A binder for this site had to solve a problem of mixed chemistry. The surface, on a Cupin 2 conserved barrel domain protein from Paraburkholderia atlantica, consisted mostly of loops, with valine, proline and tyrosine side chains lying among charged ones. Covering nonpolar groups generally favors association, whereas stripping water from a charge is costly unless a partner takes its place.

The target sequence was: MSNLTHDARATVIKVRPEREMATMQRLPYFVGISARTAGTTSLSMYMVVVPPGGHAEPHYHADYETAIYMLEGRIETRYGPGLRESVITGPGDFLFIPPGVPHQPFNLDANAAARAIVARNQANEHERVVPYDPSVDA

The starting design, a helical minibinder of 67 residues, was: GELTEEEVNEMAEEVMEEAKEYPADRYVRSLITQIKRAMKKKNTRFLMKVIKILYAFLEYMEEERRR

Predicted complex (target, then binder):
């Protein structure tokens, strides 16, 4: 290749979310980096808020990885068959959730919200969430 | 909210038939798995939840195909 045509589309992009969106899990989130906001092909990054006393529904993701970094508050994540396992994360903690592992996050603090950054190896904004009934593994 | 178990099971069969257009999609396959488990357990409320999600996703996929 003797000469590359310069592609003016390739550049550094800053995103500042302007408004809250609602997840299928009914948790507020702010889209940061995605195919829509930044033209990504392989990754997304969001900030999620878990309201005081809030939780998501039990679920898993069939085909992508989830990495979480806790900014504020404390979350108990119940996971695995029947949601029998548990881990608590607070500010500064990282959490990795593999594809196919059922989980359900809880904010057990009735008075304070929790905030986390969520990154996934999926570029689009559609979450591709599979509902999970823990009673099937009781 | 007023559908019978039989009507919800019929809806499940219909959406799974439509989903055959995407046989390799892992999300579609996972939703079908949860539908079948919910039918076996007779968990109608959970079943209807998964049916709605799959219909919405199939509509999304159809719109993407037209673009």

All structures and outcomes described here were predicted by computation, and none was checked in the laboratory. A script made each candidate by substituting residues in the incumbent, the best design up to that point.

The first candidate, F46K+F57R, replaced two aromatic residues in the binder's third helix. Phe46 had rested against the target's Pro131, Tyr132 and Asp133, and Phe57 against its Arg128. The pair was predicted to bind much more weakly, and the starting design stayed. No reliable bound arrangement emerged. Lysine may have been a poor cover for proline and tyrosine, and arginine may have repelled Arg128, but the two effects could not be separated.

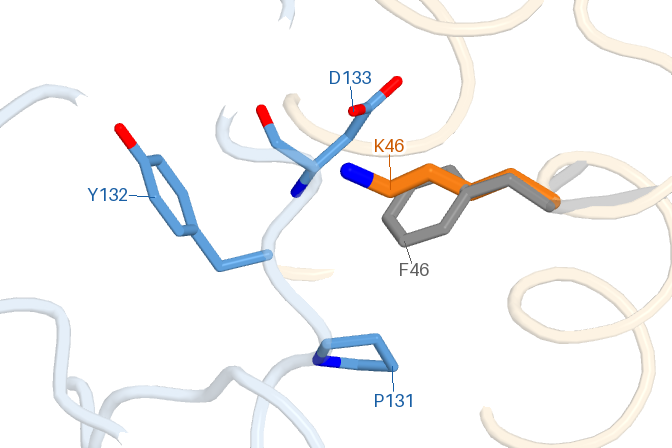
F46K is overlaid on the earlier design's pose, with the old side chain in gray, the new one in orange, and target Pro131, Tyr132 and Asp133 in blue. These views use one predicted model apiece and draw its polar contacts as dashes; the description keeps to bonds found in a majority of the models.

Y27G+S30E altered the second helix. Binder Tyr27 had lain along target Arg128, Val129 and Val130 and hydrogen-bonded to the Val129 backbone, while Ser30 had touched target Tyr60 and Val130. Predicted binding was weaker, so the candidate was dropped. Gly27 only grazed the target, Glu30 hydrogen-bonded to target Tyr60 and met Ala62 and Val130, and binder Arg37 lost its hold on target Val136 and Asp137. Glycine may have loosened the helix, or glutamate may have fitted poorly where serine had sat.

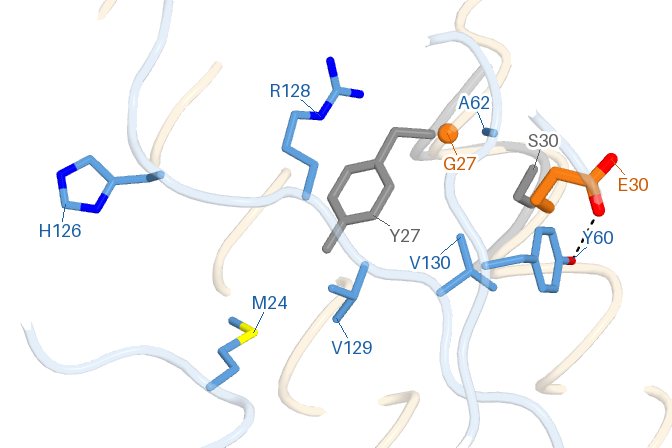
Y27G+S30E is shown with target residues including Tyr60, Ala62, Arg128, Val129 and Val130.

In S30Y+F57W, larger side chains replaced binder Ser30, next to target Tyr60 and Val130, and binder Phe57, next to target Arg128. This candidate was predicted to bind far more weakly and was discarded. Tyr30 reached target Ala62, Asp63 and Val130, hydrogen-bonding to the aspartate, and Trp57 stayed against Arg128. Binder Arg26 gained a salt bridge to target Asp63, but Arg37 again parted from target Val136 and Asp137. The added bulk possibly shifted the binder, making contacts in one place at the expense of another.

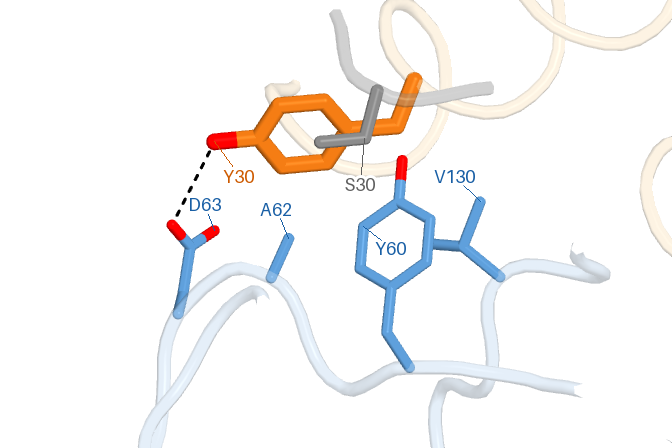
S30Y appears beside target Tyr60, Ala62, Asp63 and Val130.

Next came Q34E+Y60W. Binder Gln34, in the second helix, had hydrogen-bonded to target Tyr60, while the binder's own Tyr60, in the third, had no lasting contact with the target. The candidate was predicted to bind more tightly and became the incumbent. Glu34 kept the hydrogen bond and also settled against target Tyr60 and Val130, although the salt bridge from binder Lys49 to target Glu57 disappeared. A carboxylate is a good acceptor for a tyrosine hydroxyl, which could explain the gain. Trp60 found no steady partner, though an indirect contribution remained possible.

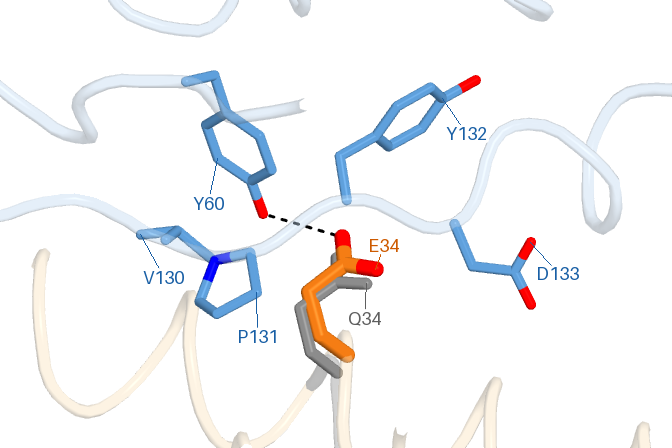
Q34E is shown near target Tyr60 and the stretch from Val130 to Asp133.

R26K+F57E changed binder Arg26, which had leaned on target Asp63, and Phe57, the neighbor of target Arg128. Tighter binding was predicted, and both substitutions were carried forward. Lys26 still touched Asp63, while the binder's new Glu57 formed a salt bridge with Arg128 and a hydrogen bond with target His126. Binder Lys41 also picked up target Ser135. Pairing an acid with the arginine was a plausible benefit, but this candidate did not isolate it.

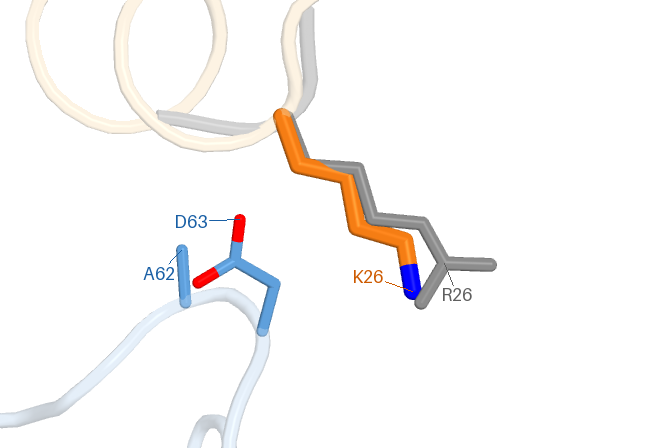
R26K is drawn with target Ala62 and Asp63.

V50I+W60T acted on the third helix, where Val50 sat against target Pro131 and Trp60 had by now come to rest on target His126. Predicted binding was essentially unchanged, and the incumbent was retained. Ile50 preserved the proline contact, Thr60 made no steady contact, and binder Tyr27 gained one with target Ala62. Position 50 seemed to have room for a slightly larger nonpolar group, and the tryptophan apparently added little at this stage, unless the two effects cancelled.

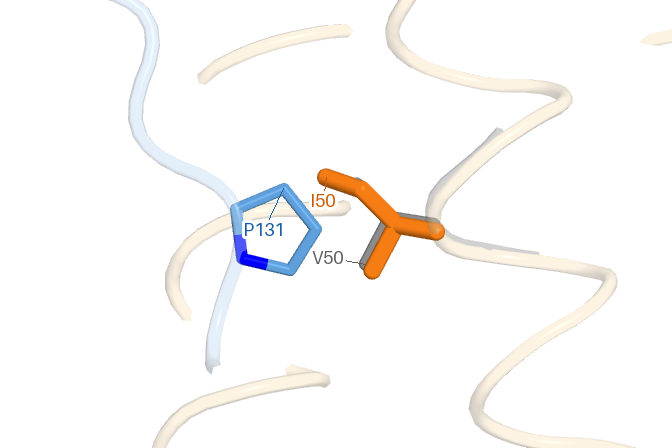
V50I is shown against target Pro131.

V50A+E57Q shortened the same valine beside target Pro131 and neutralized binder Glu57, the partner of target His126 and Arg128. The candidate was predicted to bind about as tightly as the incumbent, which stayed. Ala50 only brushed Pro131, and Gln57 scarcely reached Arg128. Binder Lys49 also left the proline. The contacts did not explain why these losses cost so little, and the result cautioned against treating the salt bridge at position 57 as essential.

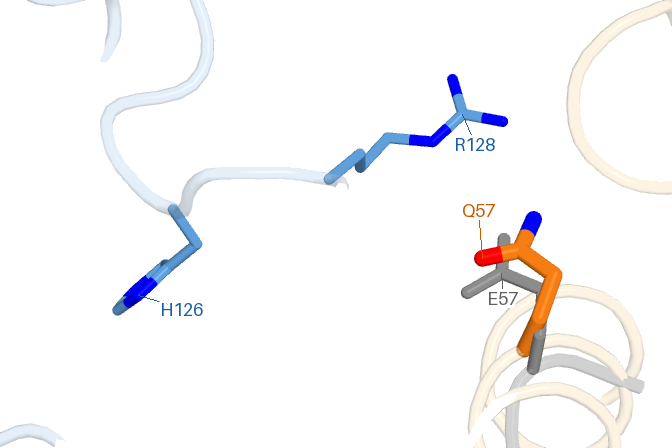
E57Q appears with target His126 and Arg128.

The single substitution K41L replaced a second-helix lysine that had lain against target Ser135 and Val136. It made no appreciable difference to predicted binding and was not adopted. Leu41 kept only the Val136 contact. That interaction probably relied on the hydrocarbon portion of the side chain, which either residue could supply.

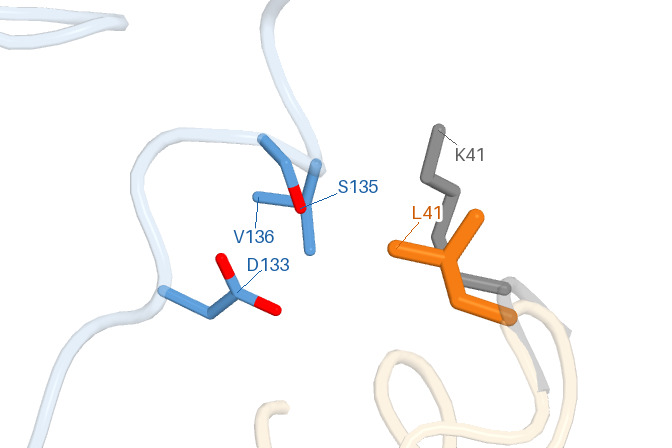
K41L is shown beside target Asp133, Ser135 and Val136.

D25G+E34D involved two of the binder's acids. Asp25, in a loop, had formed a salt bridge with target Arg128, and Glu34 had both touched and hydrogen-bonded to target Tyr60. Much weaker binding was predicted, leaving the incumbent in place. The complex was too uncertain for new contacts to be read. Glycine could not form the salt bridge, and aspartate, a methylene shorter than glutamate, may have fallen short of the tyrosine. Either loss could have been responsible.

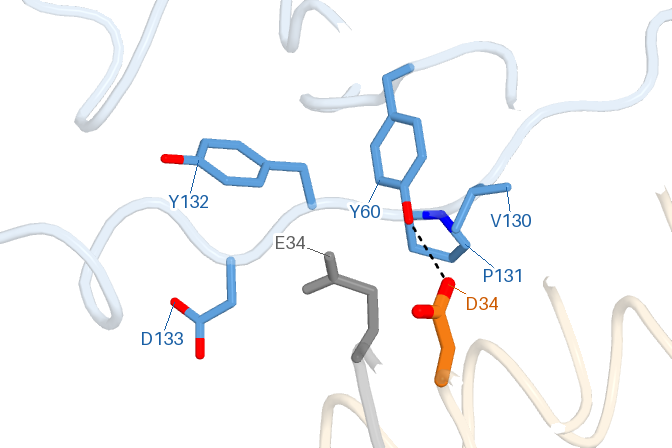
E34D is drawn with target Tyr60, Val130, Pro131, Tyr132 and Asp133.

Y27T, made alone, exchanged the binder tyrosine that had spanned target Arg128 to Val130 and hydrogen-bonded to the Val129 backbone. This design was predicted to bind more tightly, and it took over as the incumbent. Thr27 touched only Arg128, but binder Trp60 now also lay against target Asn124 and Arg128, while Lys41 gave up target Ser135. Removing the large ring may have let the third helix sit better against this loop. The tyrosine's contacts had proved dispensable, suggesting that the earlier Y27G+S30E had suffered from glycine itself or from its accompanying glutamate.

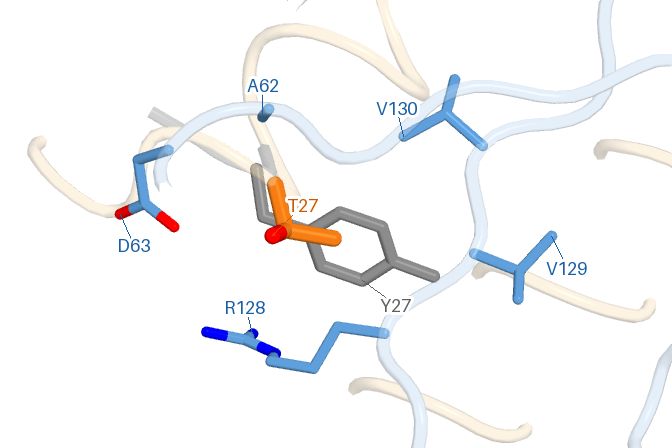
Y27T is shown among target Ala62, Asp63, Arg128, Val129 and Val130.

In L31Q+N43A, the binder residues replaced were Leu31, which had covered target Val130 from the second helix, and Asn43, a loop residue hydrogen-bonded to target Asp133. The candidate was predicted to bind far more weakly and was set aside. It could not be placed on the target with confidence. A polar amide was probably a poor match for valine, and alanine could not supply the side-chain hydrogen bond, but their shares of the loss were unknown.

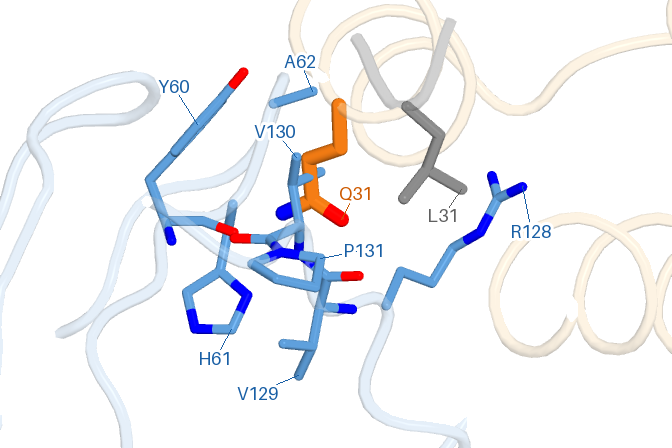
L31Q is overlaid on the earlier design's pose, near target Tyr60 to Ala62 and Arg128 to Pro131.

E34D+V50E shortened the binder glutamate that met target Tyr60 and put an acid in place of the valine on target Pro131. Predicted affinity fell sharply, and neither substitution was kept. No dependable structure of the complex was obtained. Position 50 had accepted isoleucine and alanine, so pressing a charge against the proline ring was a reasonable suspect. However, Asp34 had now appeared in two large predicted losses and could have contributed to both.

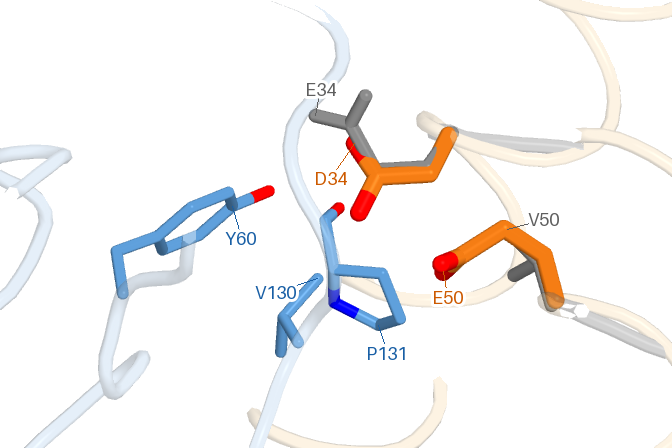
E34D+V50E is laid onto the earlier design's pose with target Tyr60, Val130 and Pro131.

F46R+E57R introduced arginines at binder Phe46, which had covered target Pro131 to Asp133, and binder Glu57, which had engaged target His126 and Arg128. The incumbent held, as the candidate was predicted to bind much more weakly. Its position on the target was unresolved. As with F46K+F57R, the likely causes were the loss of an aromatic face and a positive charge brought near Arg128, and again they were confounded.

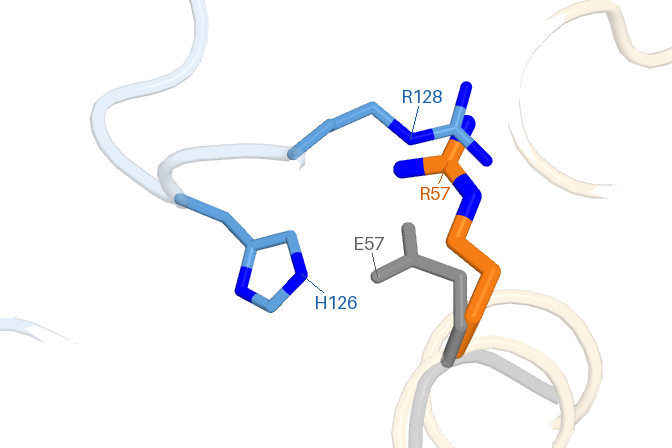
E57R is superimposed on the earlier design's pose beside target His126 and Arg128.

K26L+L31E changed binder Lys26, adjacent to target Asp63, and Leu31, adjacent to target Val130. This pair was predicted to bind more weakly and went no further. Leu26 touched target Ala62 as well as Asp63, and Glu31 remained against Val130. Contact alone did not imply a good match: a carboxylate beside valine would probably shed water without gaining a polar partner. Removing the positive charge near Asp63 may also have mattered.

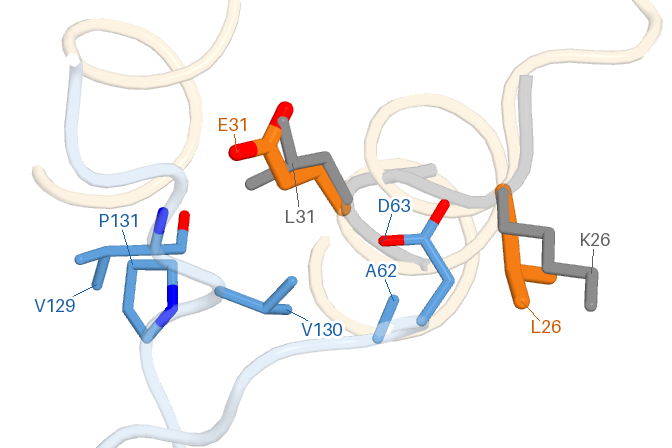
K26L+L31E is shown with target Ala62, Asp63, Val129, Val130 and Pro131.

K26R restored the original arginine where binder Lys26 had touched target Asp63. The prediction was for about the same binding strength, so lysine remained. Arg26 made the same contact, and the two basic residues appeared interchangeable. This pointed toward F57E as the source of the earlier joint gain, although the surrounding sequence had since changed.

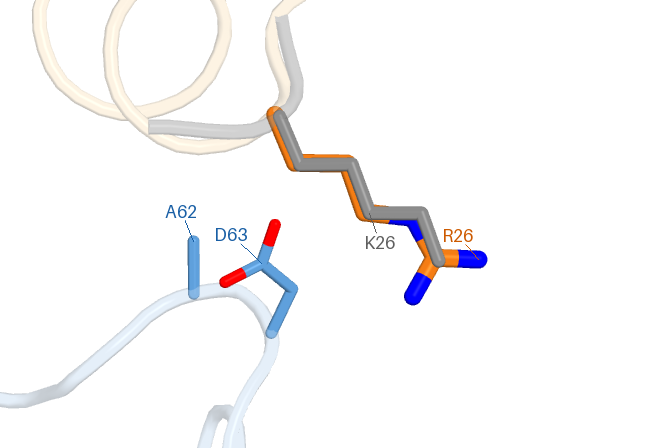
K26R appears next to target Ala62 and Asp63.

F46W+W60F exchanged aromatic residues in the third helix. Phe46 had rested on target Pro131, Tyr132 and Asp133, and Trp60 on target Asn124, His126 and Arg128. The candidate was predicted to bind far more weakly and was rejected. Trp46 kept the same neighbors, whereas Phe60 no longer reached Arg128. Binder Glu34 lost target Tyr60, binder Lys41 lost target Val136, and binder Asp25 came close to the like charge of target Asp63. These scattered changes suggested that the binder had shifted, perhaps to accommodate the larger ring at position 46.

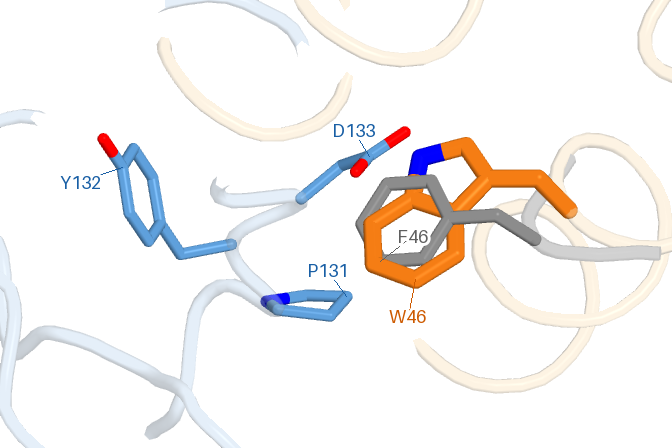
F46W is shown against target Pro131, Tyr132 and Asp133.

The best design overall was therefore the incumbent established by Y27T. It carried R26K+Y27T+Q34E+F57E+Y60W and was predicted to bind far more tightly than the starting design, through a confidently modelled interface.

Its sequence was: GELTEEEVNEMAEEVMEEAKEYPADKTVRSLITEIKRAMKKKNTRFLMKVIKILYAELEWMEEERRR

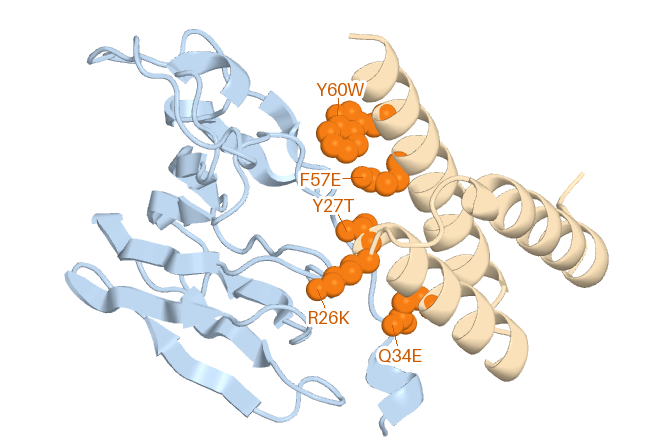
The whole final complex is shown with the target in pale blue, the binder in pale orange, and the side chains that differ from the start as orange spheres.

Taken together, the predictions favored a nonpolar center over target Val130 and Pro131, supplied by binder Leu31, Phe46, Val50 and Ile53. Position 50 tolerated modest changes in size, while every candidate that replaced Phe46 or Leu31 lost ground, though always with a second substitution present. Beside this center, the favored binder had small residues at positions 27 and 30, threonine and serine, and a glutamate at 34 reaching target Tyr60. Only the gain from Thr27 was isolated.

Around the rim, the favored design met target Arg128 with the acids Asp25 and Glu57 and the ring of Trp60, although glutamine at 57 and threonine at 60 had been tolerated in earlier pairs. Binder Asn43 hydrogen-bonded to target Asp133, and binder Arg37 and Lys49 formed salt bridges with target Asp137 and Glu57 in the final model, though like Ile53 these two were never varied. Either basic residue served at position 26, and lysine or leucine at 41. With the caution that paired substitutions require, the predictions argued against polar or charged groups in the nonpolar center, extra bulk at 30 or 46, glycine at 25 or 27, a shortened acid at 34, and a positive charge at 57 facing the target's arginine.